A tryptophan, with the largest side chain a protein can offer, lies on a beta strand of our target, the transposase IS200 like protein from Maioricimonas rarisocia. The binder is a 125-residue nanobody. All the structures here, and all the gains, losses and ties, are computational estimates rather than measurements.

The target sequence: MSDRRRILDDRLYCHFVTFSCHRRRRLLDLDQPKRILLGQRNDQLDRQNARCVGFVVMPDHVHAVVWFPEAGQLSRFMHGWKRLSSYAIRDWYRRPTTVAGTSPSLPPAWHAEEYG

The starting nanobody: QVQLQESGGGLVQAGGSLRLSCAASGGTDNIFGMGWFRQAPGKEREFVAASFLSDGSTYYADSVRGRFTISRDNAKNTVYLEMNSLKPEDTAVYYCAAFALIYRGGVLRGAEVFWGQGTQVTVSS

Structure prediction before any mutation:
């Protein structure tokens, strides 16, 4: 049992995460939803003293690599990022100038259970 | 295939200094940062310091800020930890870490951490 490469069992400080738009909607095809997503990411990075070291935005999903100085920070970061960006993106899509629709509510932006 | 080779650990009296070094070799092209973690007996591994390639930024745990300095030699893919004003509570196995991105087909698909074998630092009073 002397494996020289033994690492932390379940604690990694560098995390690959992915999350998709609910029902595979292409919410990230437009510039403003992308800006909202990035702005909320940056706010959470600042709050958590974290660093995003890789980032890909696709029309219907996101990949990111995030580094934290302490174990256990990922859940708070992801909760804040997904919750606040979902609210702001849905609010933007509900504006009359964005869509001719009259929908007073939209489903959440993200699928609830996708961490990488 | 990143390989990490650590050196510099040992026994030192409180108030003393040590310098740890860690050289990375092998597939180092996707390394974006290197750093140090430590684990004392009966405790979880904790972050000590990190240095990131893109802008040279450095991060320190509160318990070592002002006493420890992380630095890098980019030409040698080597990271150093200068430890000053050592205290008995700094006693731990110190692990070098390298953080790397994983690409598949040119697309970012993940990240991984490579660990060294660890080097013992013992600070006696």
């Amino acid at each position: 049992m002397s494996d020289r490469r033994r690492i932390l069992d379940d604690r990694l400080y560098c995390h690959f995460v992915t999350f998709s738009c609910h029902r595979r909607r292409r919410l990230l095809d437009l510039d403003q939803p992308k800006r909202i997503l990035l702005g909320q990411r940056n706010d959470q990075l600042d709050r958590q003293n974290a660093r995003c070291v890789g980032f890909v935005v696709m029309p219907d999903h996101v990949h990111a690599v995030v580094w934290f100085p302490e174990a256990g920070q990922l859940s708070r970061f992801m909760h804040g990022w997904k919750r606040l960006s979902s609210y702001a993106i849905r609010d933007w899509y509900r504006r009359p100038t964005t869509v001719a629709g009259t929908s007073p509510s939209l489903p959440p932006a993200w699928h609830a259970e996708e961490y990488g | 295939q990143v390989q990490l080779q650590e050196s510099g650990g040992g026994l030192v009296q409180a108030g003393g200094s040590l310098r740890l070094s860690c050289a990375a070799s092998g597939g180092t092209d996707n390394i974006f940062g290197m750093g140090w973690f430590r684990q004392a007996p009966g405790k979880e591994r904790e972050f000590v310091a990190a240095s990131f390639l893109s802008d040279g930024s450095t991060y320190y745990a509160d318990s070592v800020r002002g006493r420890f300095t992380i630095s890098r030699d980019n030409a040698k893919n080597t990271v150093y930890l200068e430890m000053n004003s050592l205290k008995p509570e700094d006693t731990a196995v110190y692990y070098c870490a390298a953080f790397a991105l994983i690409y598949r087909g040119g697309v970012l698909r993940g990240a991984e951490v490579f660990w060294g074998q660890g080097t013992q630092v013992t600070v006696s009073s």

Numbering runs sequentially along each chain, with no antibody scheme. Substitutions are always in the nanobody, and each candidate is compared with the parent, the best design so far. The first parent is the starting sequence, which the model cannot place on the target with confidence.

With F99K and L108M, both in CDR3, predicted affinity is lost. One puts a charge in place of an aromatic ring, and the other swaps a branched hydrophobic side chain for a flexible one. Neither parent nor candidate has a reliable pose, so there are no contacts to explain the loss.

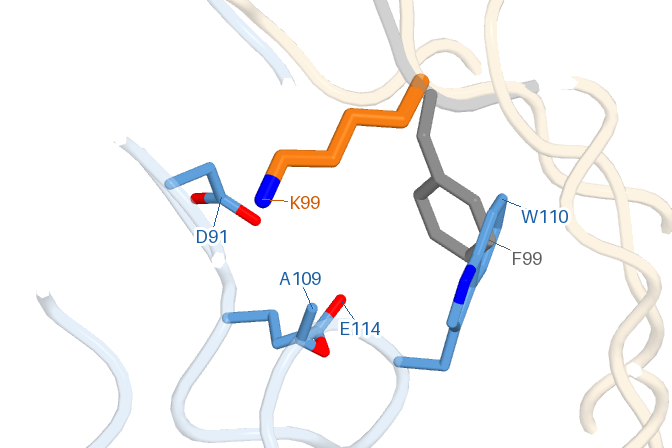
F99K near target D91, A109, W110 and E114, with the old binder laid onto the new pose; in the close-ups the old side chain is gray, the new one orange and the target's residues blue. Only one of the repeated predictions is pictured each time, with dashes for its possible hydrogen bonds; the text counts only contacts that most of the models share.

The candidate carrying F32Y in CDR1 and Y59W in CDR2 underperforms the parent in the prediction. Both sites stay aromatic, one gaining a hydroxyl and the other a larger ring system. The placement remains uncertain, and we cannot tell which substitution costs more.

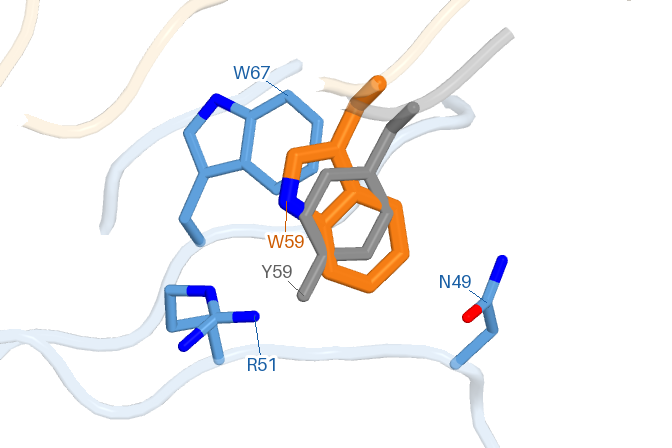
Y59W with target N49, R51 and W67.

As a result of D55Y, computed affinity decreases. CDR2 gives up a short, negatively charged side chain for a bulky neutral ring. With no settled pose, either the missing charge or the added bulk could be responsible.

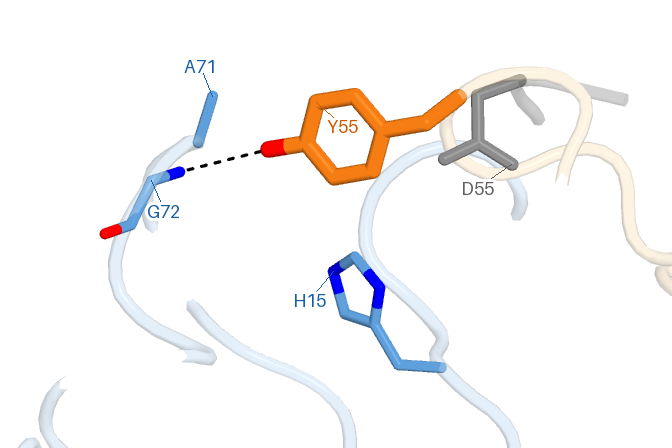
D55Y near target H15, A71 and G72, with the old binder laid onto the new pose.

On this prediction, F32Y with F52N would make binding weaker. The asparagine removes a broad hydrophobic surface from CDR2, which is a plausible cost, but it comes paired with the tyrosine and without a trustworthy pose.

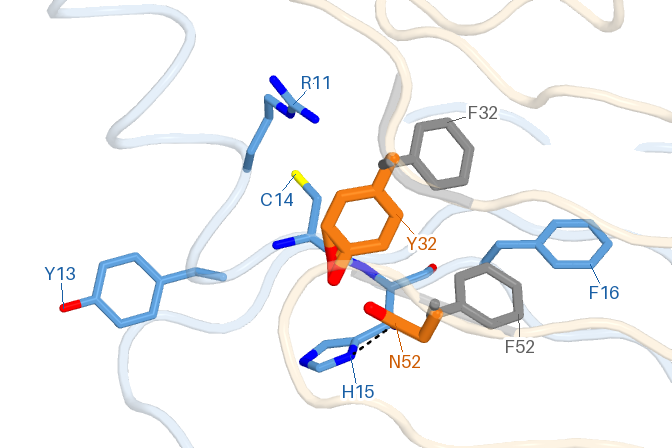
F32Y and F52N near target R11, Y13, C14, H15 and F16, with the old binder laid onto the new pose.

The model says F99E weakens the interface. There are still no dependable contacts, but this substitution comes alone. Taken with the earlier lysine, it suggests that position 99 prefers its ring to a charge of either sign.

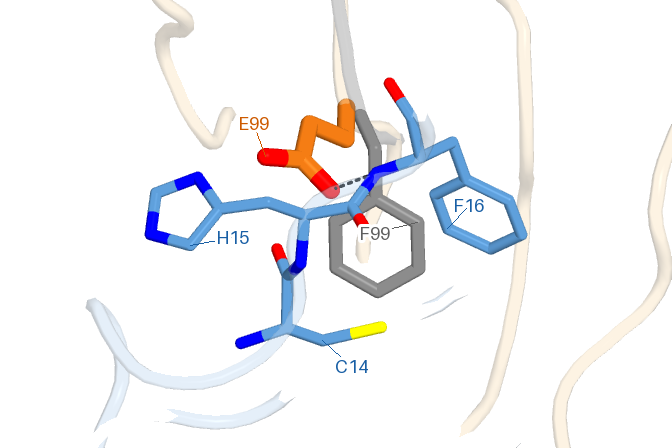
F99E near target C14, H15 and F16, with the old binder laid onto the new pose.

The sequence containing D55S is predicted to bind more loosely, again with no definite placement. Serine is small and polar, so bulk cannot be the whole trouble at this position. What it shares with tyrosine is the loss of the carboxylate.

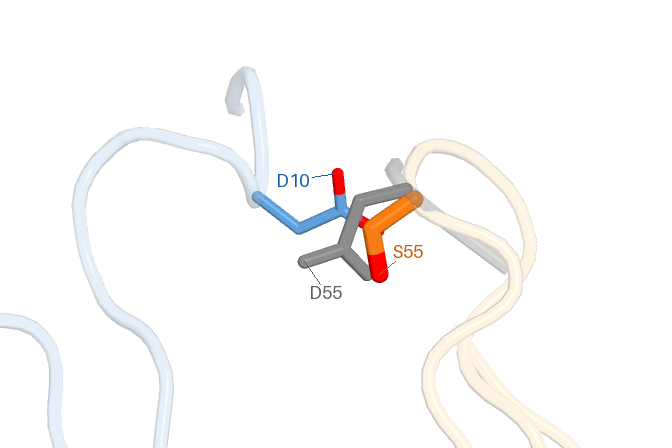
D55S near target D10, with the old binder laid onto the new pose.

With Y59D, affinity is lost in the calculation. A short acid replaces the CDR2 tyrosine and offers much less surface for packing. That may be the cost, though the pose is too uncertain to name a partner on the target.

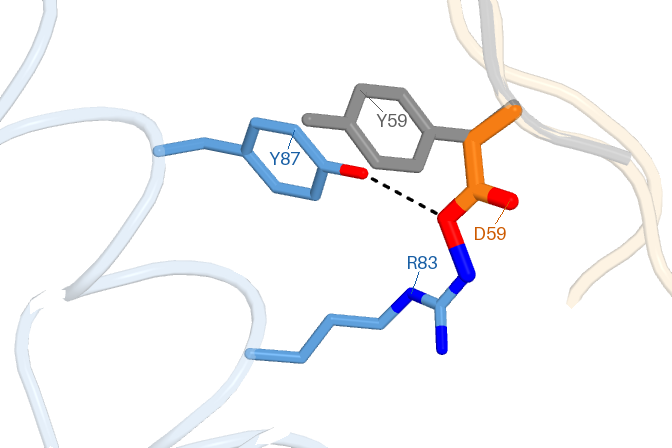
Y59D near target R83 and Y87, with the old binder laid onto the new pose.

Pairing F32Y with G110R gives a candidate that falls behind the parent in the model and remains unplaced. Arginine brings length and positive charge to a flexible CDR3 glycine site. Every candidate with F32Y has done worse, but each had a second substitution, so the hydroxyl is only a suspect.

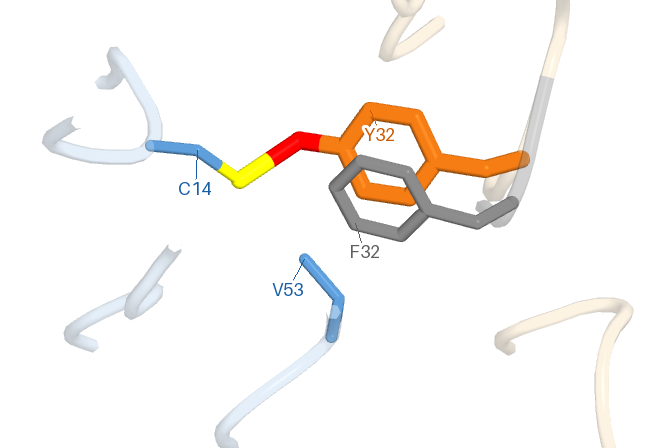
F32Y with target C14 and V53.

As a result of S54T and G110Y, expected affinity decreases. Threonine adds a methyl group in CDR2, while tyrosine puts a large ring in CDR3. The loop may need glycine's backbone freedom at 110, although neither replacement is tested alone and no reliable contacts support the idea.

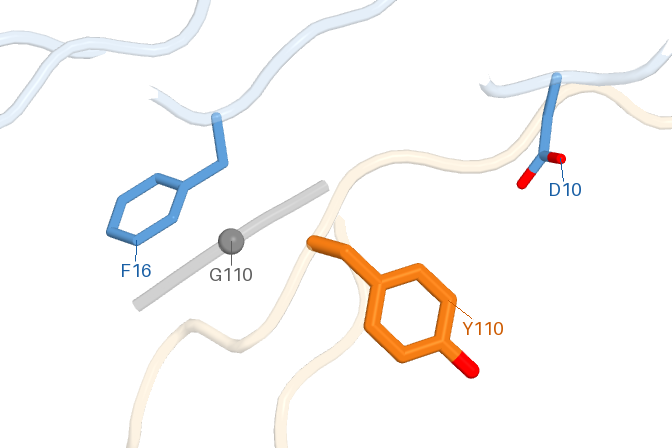
G110Y with target D10 and F16.

Y59D together with F99M would, on this prediction, make binding weaker. Two aromatic rings go at once, and the pose stays unresolved. Since Y59D is unfavorable by itself, we learn only that methionine at 99 does not rescue it.

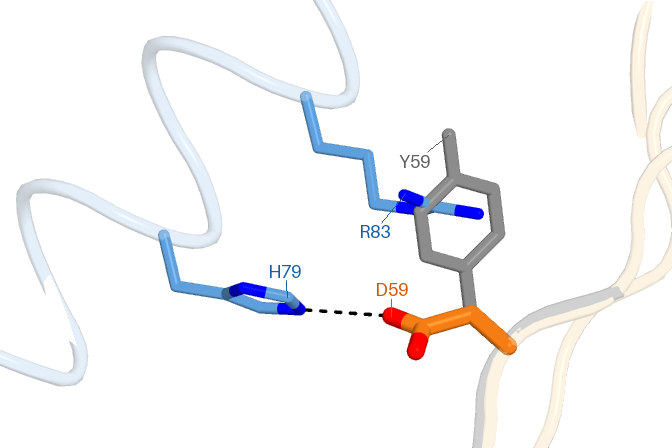
Y59D near target H79 and R83, with the old binder laid onto the new pose.

According to the model, D55G weakens the interaction. A large side chain, a small one and now none at all have each fared worse than aspartate. I infer that the acid itself is useful, even without a pose to show why.

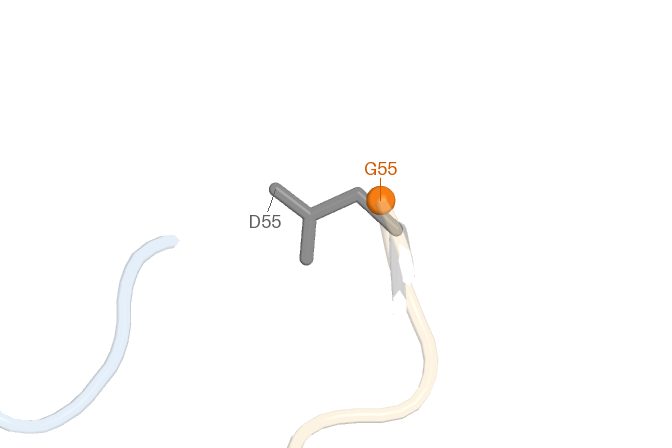
D55G, with the old binder laid onto the new pose and no target residue close enough to draw.

The sequence containing L108I is predicted to bind about as tightly as the parent. Isoleucine keeps the size and hydrophobicity of this CDR3 leucine and only moves the branch, which may be why it is tolerated. No firm pose emerges, and the leucine stays.

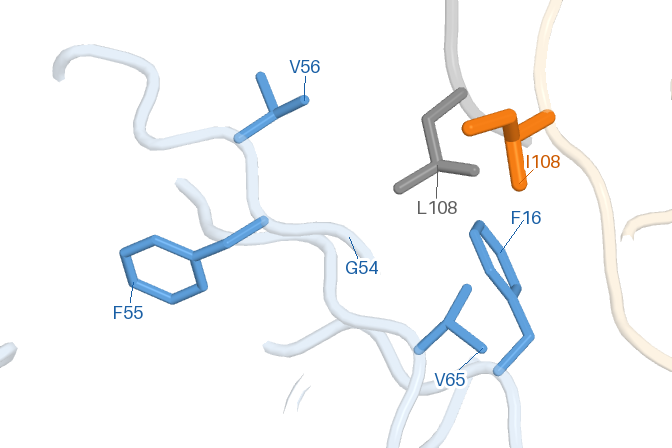
L108I with target F16, G54, F55, V56 and V65.

With L53W in CDR2 and A100S in CDR3, modelled affinity is neither appreciably gained nor lost. A much larger side chain and an extra hydroxyl leave the placement as uncertain as before. They could each be neutral or could offset one another, and the starting sequence remains the parent.

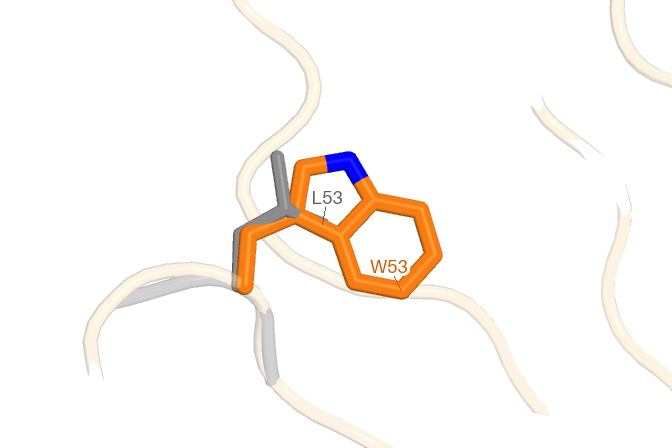
L53W, with the old binder laid onto the new pose and no target residue close enough to draw.

The candidate with A50F outperforms the parent by a wide margin in the prediction. Where the alanine version had no reliable pose, the nanobody now settles on the target, with the new CDR2 ring just grazing the target's strand tryptophan, W67. So light a contact hardly explains so large a gain. Perhaps the ring fills out the nanobody's binding face or supports the neighboring loops. This single substitution is carried forward in the new parent.

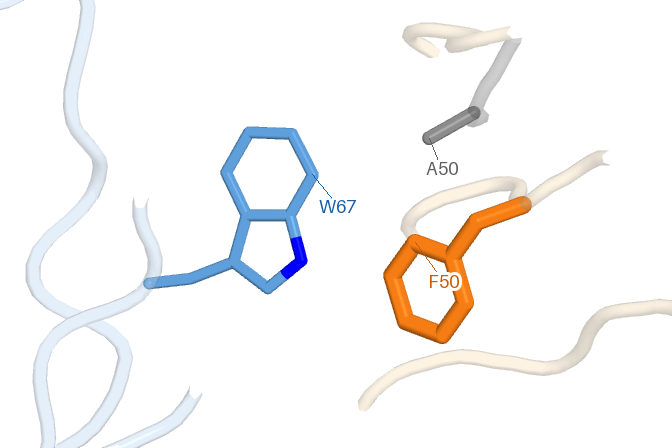
A50F with target W67.

As a result of G33L and F99Y, predicted affinity increases. In CDR1, G33 had no consistent contact, and the leucine only brushes target W67. In CDR3, F99 already rested against target L12. The tyrosine keeps that packing, extends it to target C14 and forms a hydrogen bond to the L12 backbone. That chemistry suits a spot where a hydrophobic side chain lies beside an available peptide group.

Elsewhere, the nanobody's F50 now packs properly against target Y13 and W67, and its L108 gains packing against target H63. The whole interface seems to seat more closely, though the credit cannot be divided between the substitutions. Both pass into the new parent.

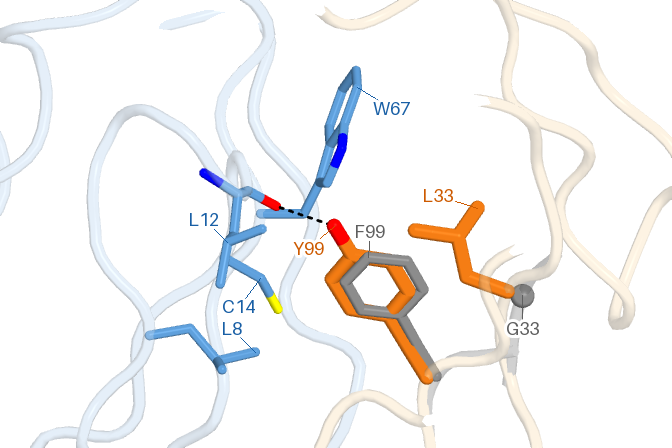
F99Y and G33L with target L8, L12, C14 and W67.

On this prediction, L33F with L108R would make binding far weaker. The reliable pose disappears altogether. In the parent, L33 only skims target W67, whereas L108 lies against target G54, F55, V56, H63, A64 and V65, a largely nonpolar stretch of strands. Burying arginine's charge there should be expensive, which fits the earlier tolerance of isoleucine. I suspect the arginine most, but the larger ring at 33 could also crowd the interface. The parent keeps both leucines.

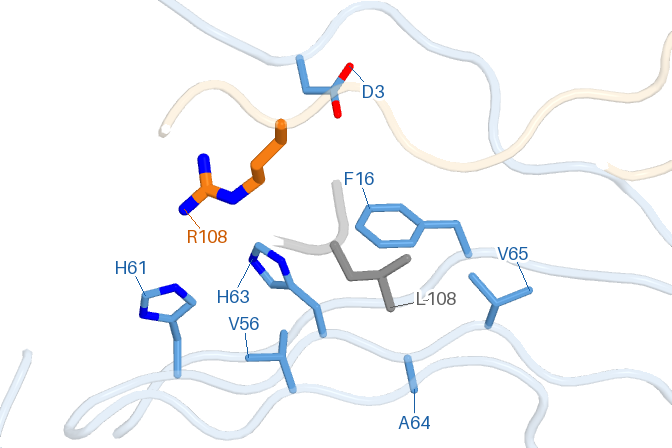
L108R near target D3, F16, V56, H61, H63, A64 and V65, with the variant laid onto the earlier design's pose.

The model says R109V with A111F, both in CDR3, strengthens the interface. R109 made only glancing contact with target D3, F16 and H63, and valine still brushes the latter two, so the long charged side chain apparently offered little. A111 packed against target V65 alone. Phenylalanine keeps that contact and reaches across to target C14, H15 and F16, covering strand surface that a methyl group cannot.

There is some rearrangement too: the nanobody's V113 takes up packing on target L12 as its framework F37 gives that up, and L108 no longer packs on target H63. The new ring is the likelier source of the gain, although it is not tested alone. Both substitutions are kept.

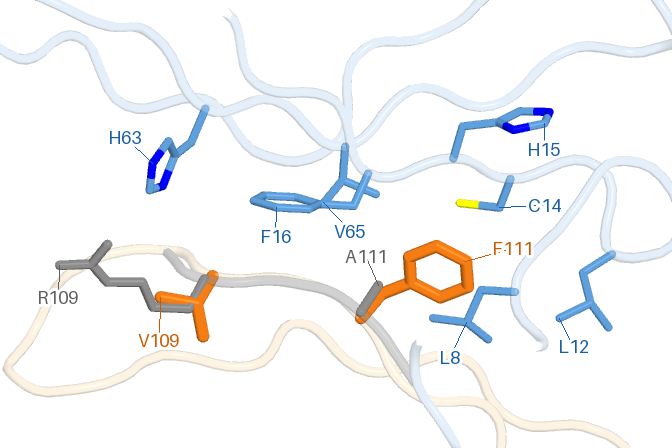
A111F and R109V with target L8, L12, C14, H15, F16, H63 and V65.

The best design overall thus carries G33L, A50F, F99Y, R109V and A111F. It has a confidently modelled interface and is predicted to bind far better than the start.

Its sequence: QVQLQESGGGLVQAGGSLRLSCAASGGTDNIFLMGWFRQAPGKEREFVAFSFLSDGSTYYADSVRGRFTISRDNAKNTVYLEMNSLKPEDTAVYYCAAYALIYRGGVLVGFEVFWGQGTQVTVSS

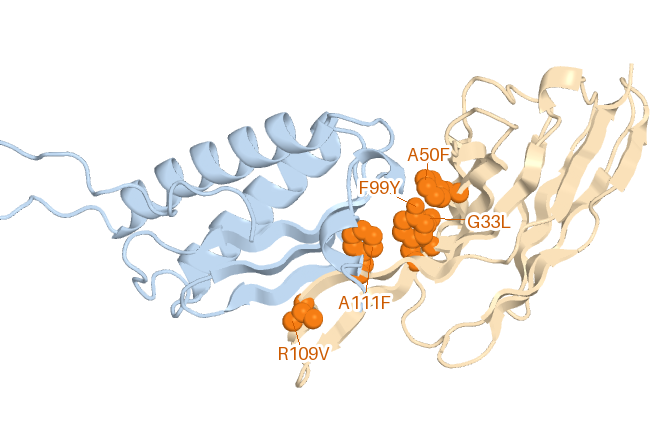
The whole final complex, with the target pale blue, the binder pale orange and the side chains that differ from the start as orange spheres.

For this target, the predictions favor a broad aromatic and hydrophobic face laid across the strands. Around target W67 and its neighbors Y13, R51 and V53, that means rings: the nanobody's F47, F50, F52 and Y59, with phenylalanine at 50 the clearest single gain. Nearby, F32 covers target C14 and V53. From CDR3, the aliphatic L101 and L108 lie over the target patch around G54 and V65, with L108 also making a backbone hydrogen bond to target H63, while a large ring at 111 spans target C14 to F16. The target's helical L12 is enclosed by V113, framework W115 and Y99, a position suited to a ring that can also hydrogen-bond to the backbone.

Charge is favored where it has a partner. The nanobody's framework E44 forms a salt bridge with target R11, and its D55 forms one with target R51, which also hydrogen-bonds to S57. That pairing may be why every replacement of D55 fared worse. The predictions argue against removing this acid, against putting charge at 59 or 99 and, less certainly because the substitutions came in pairs, against arginine at 108, tyrosine at 32, asparagine at 52 or bulk at 110.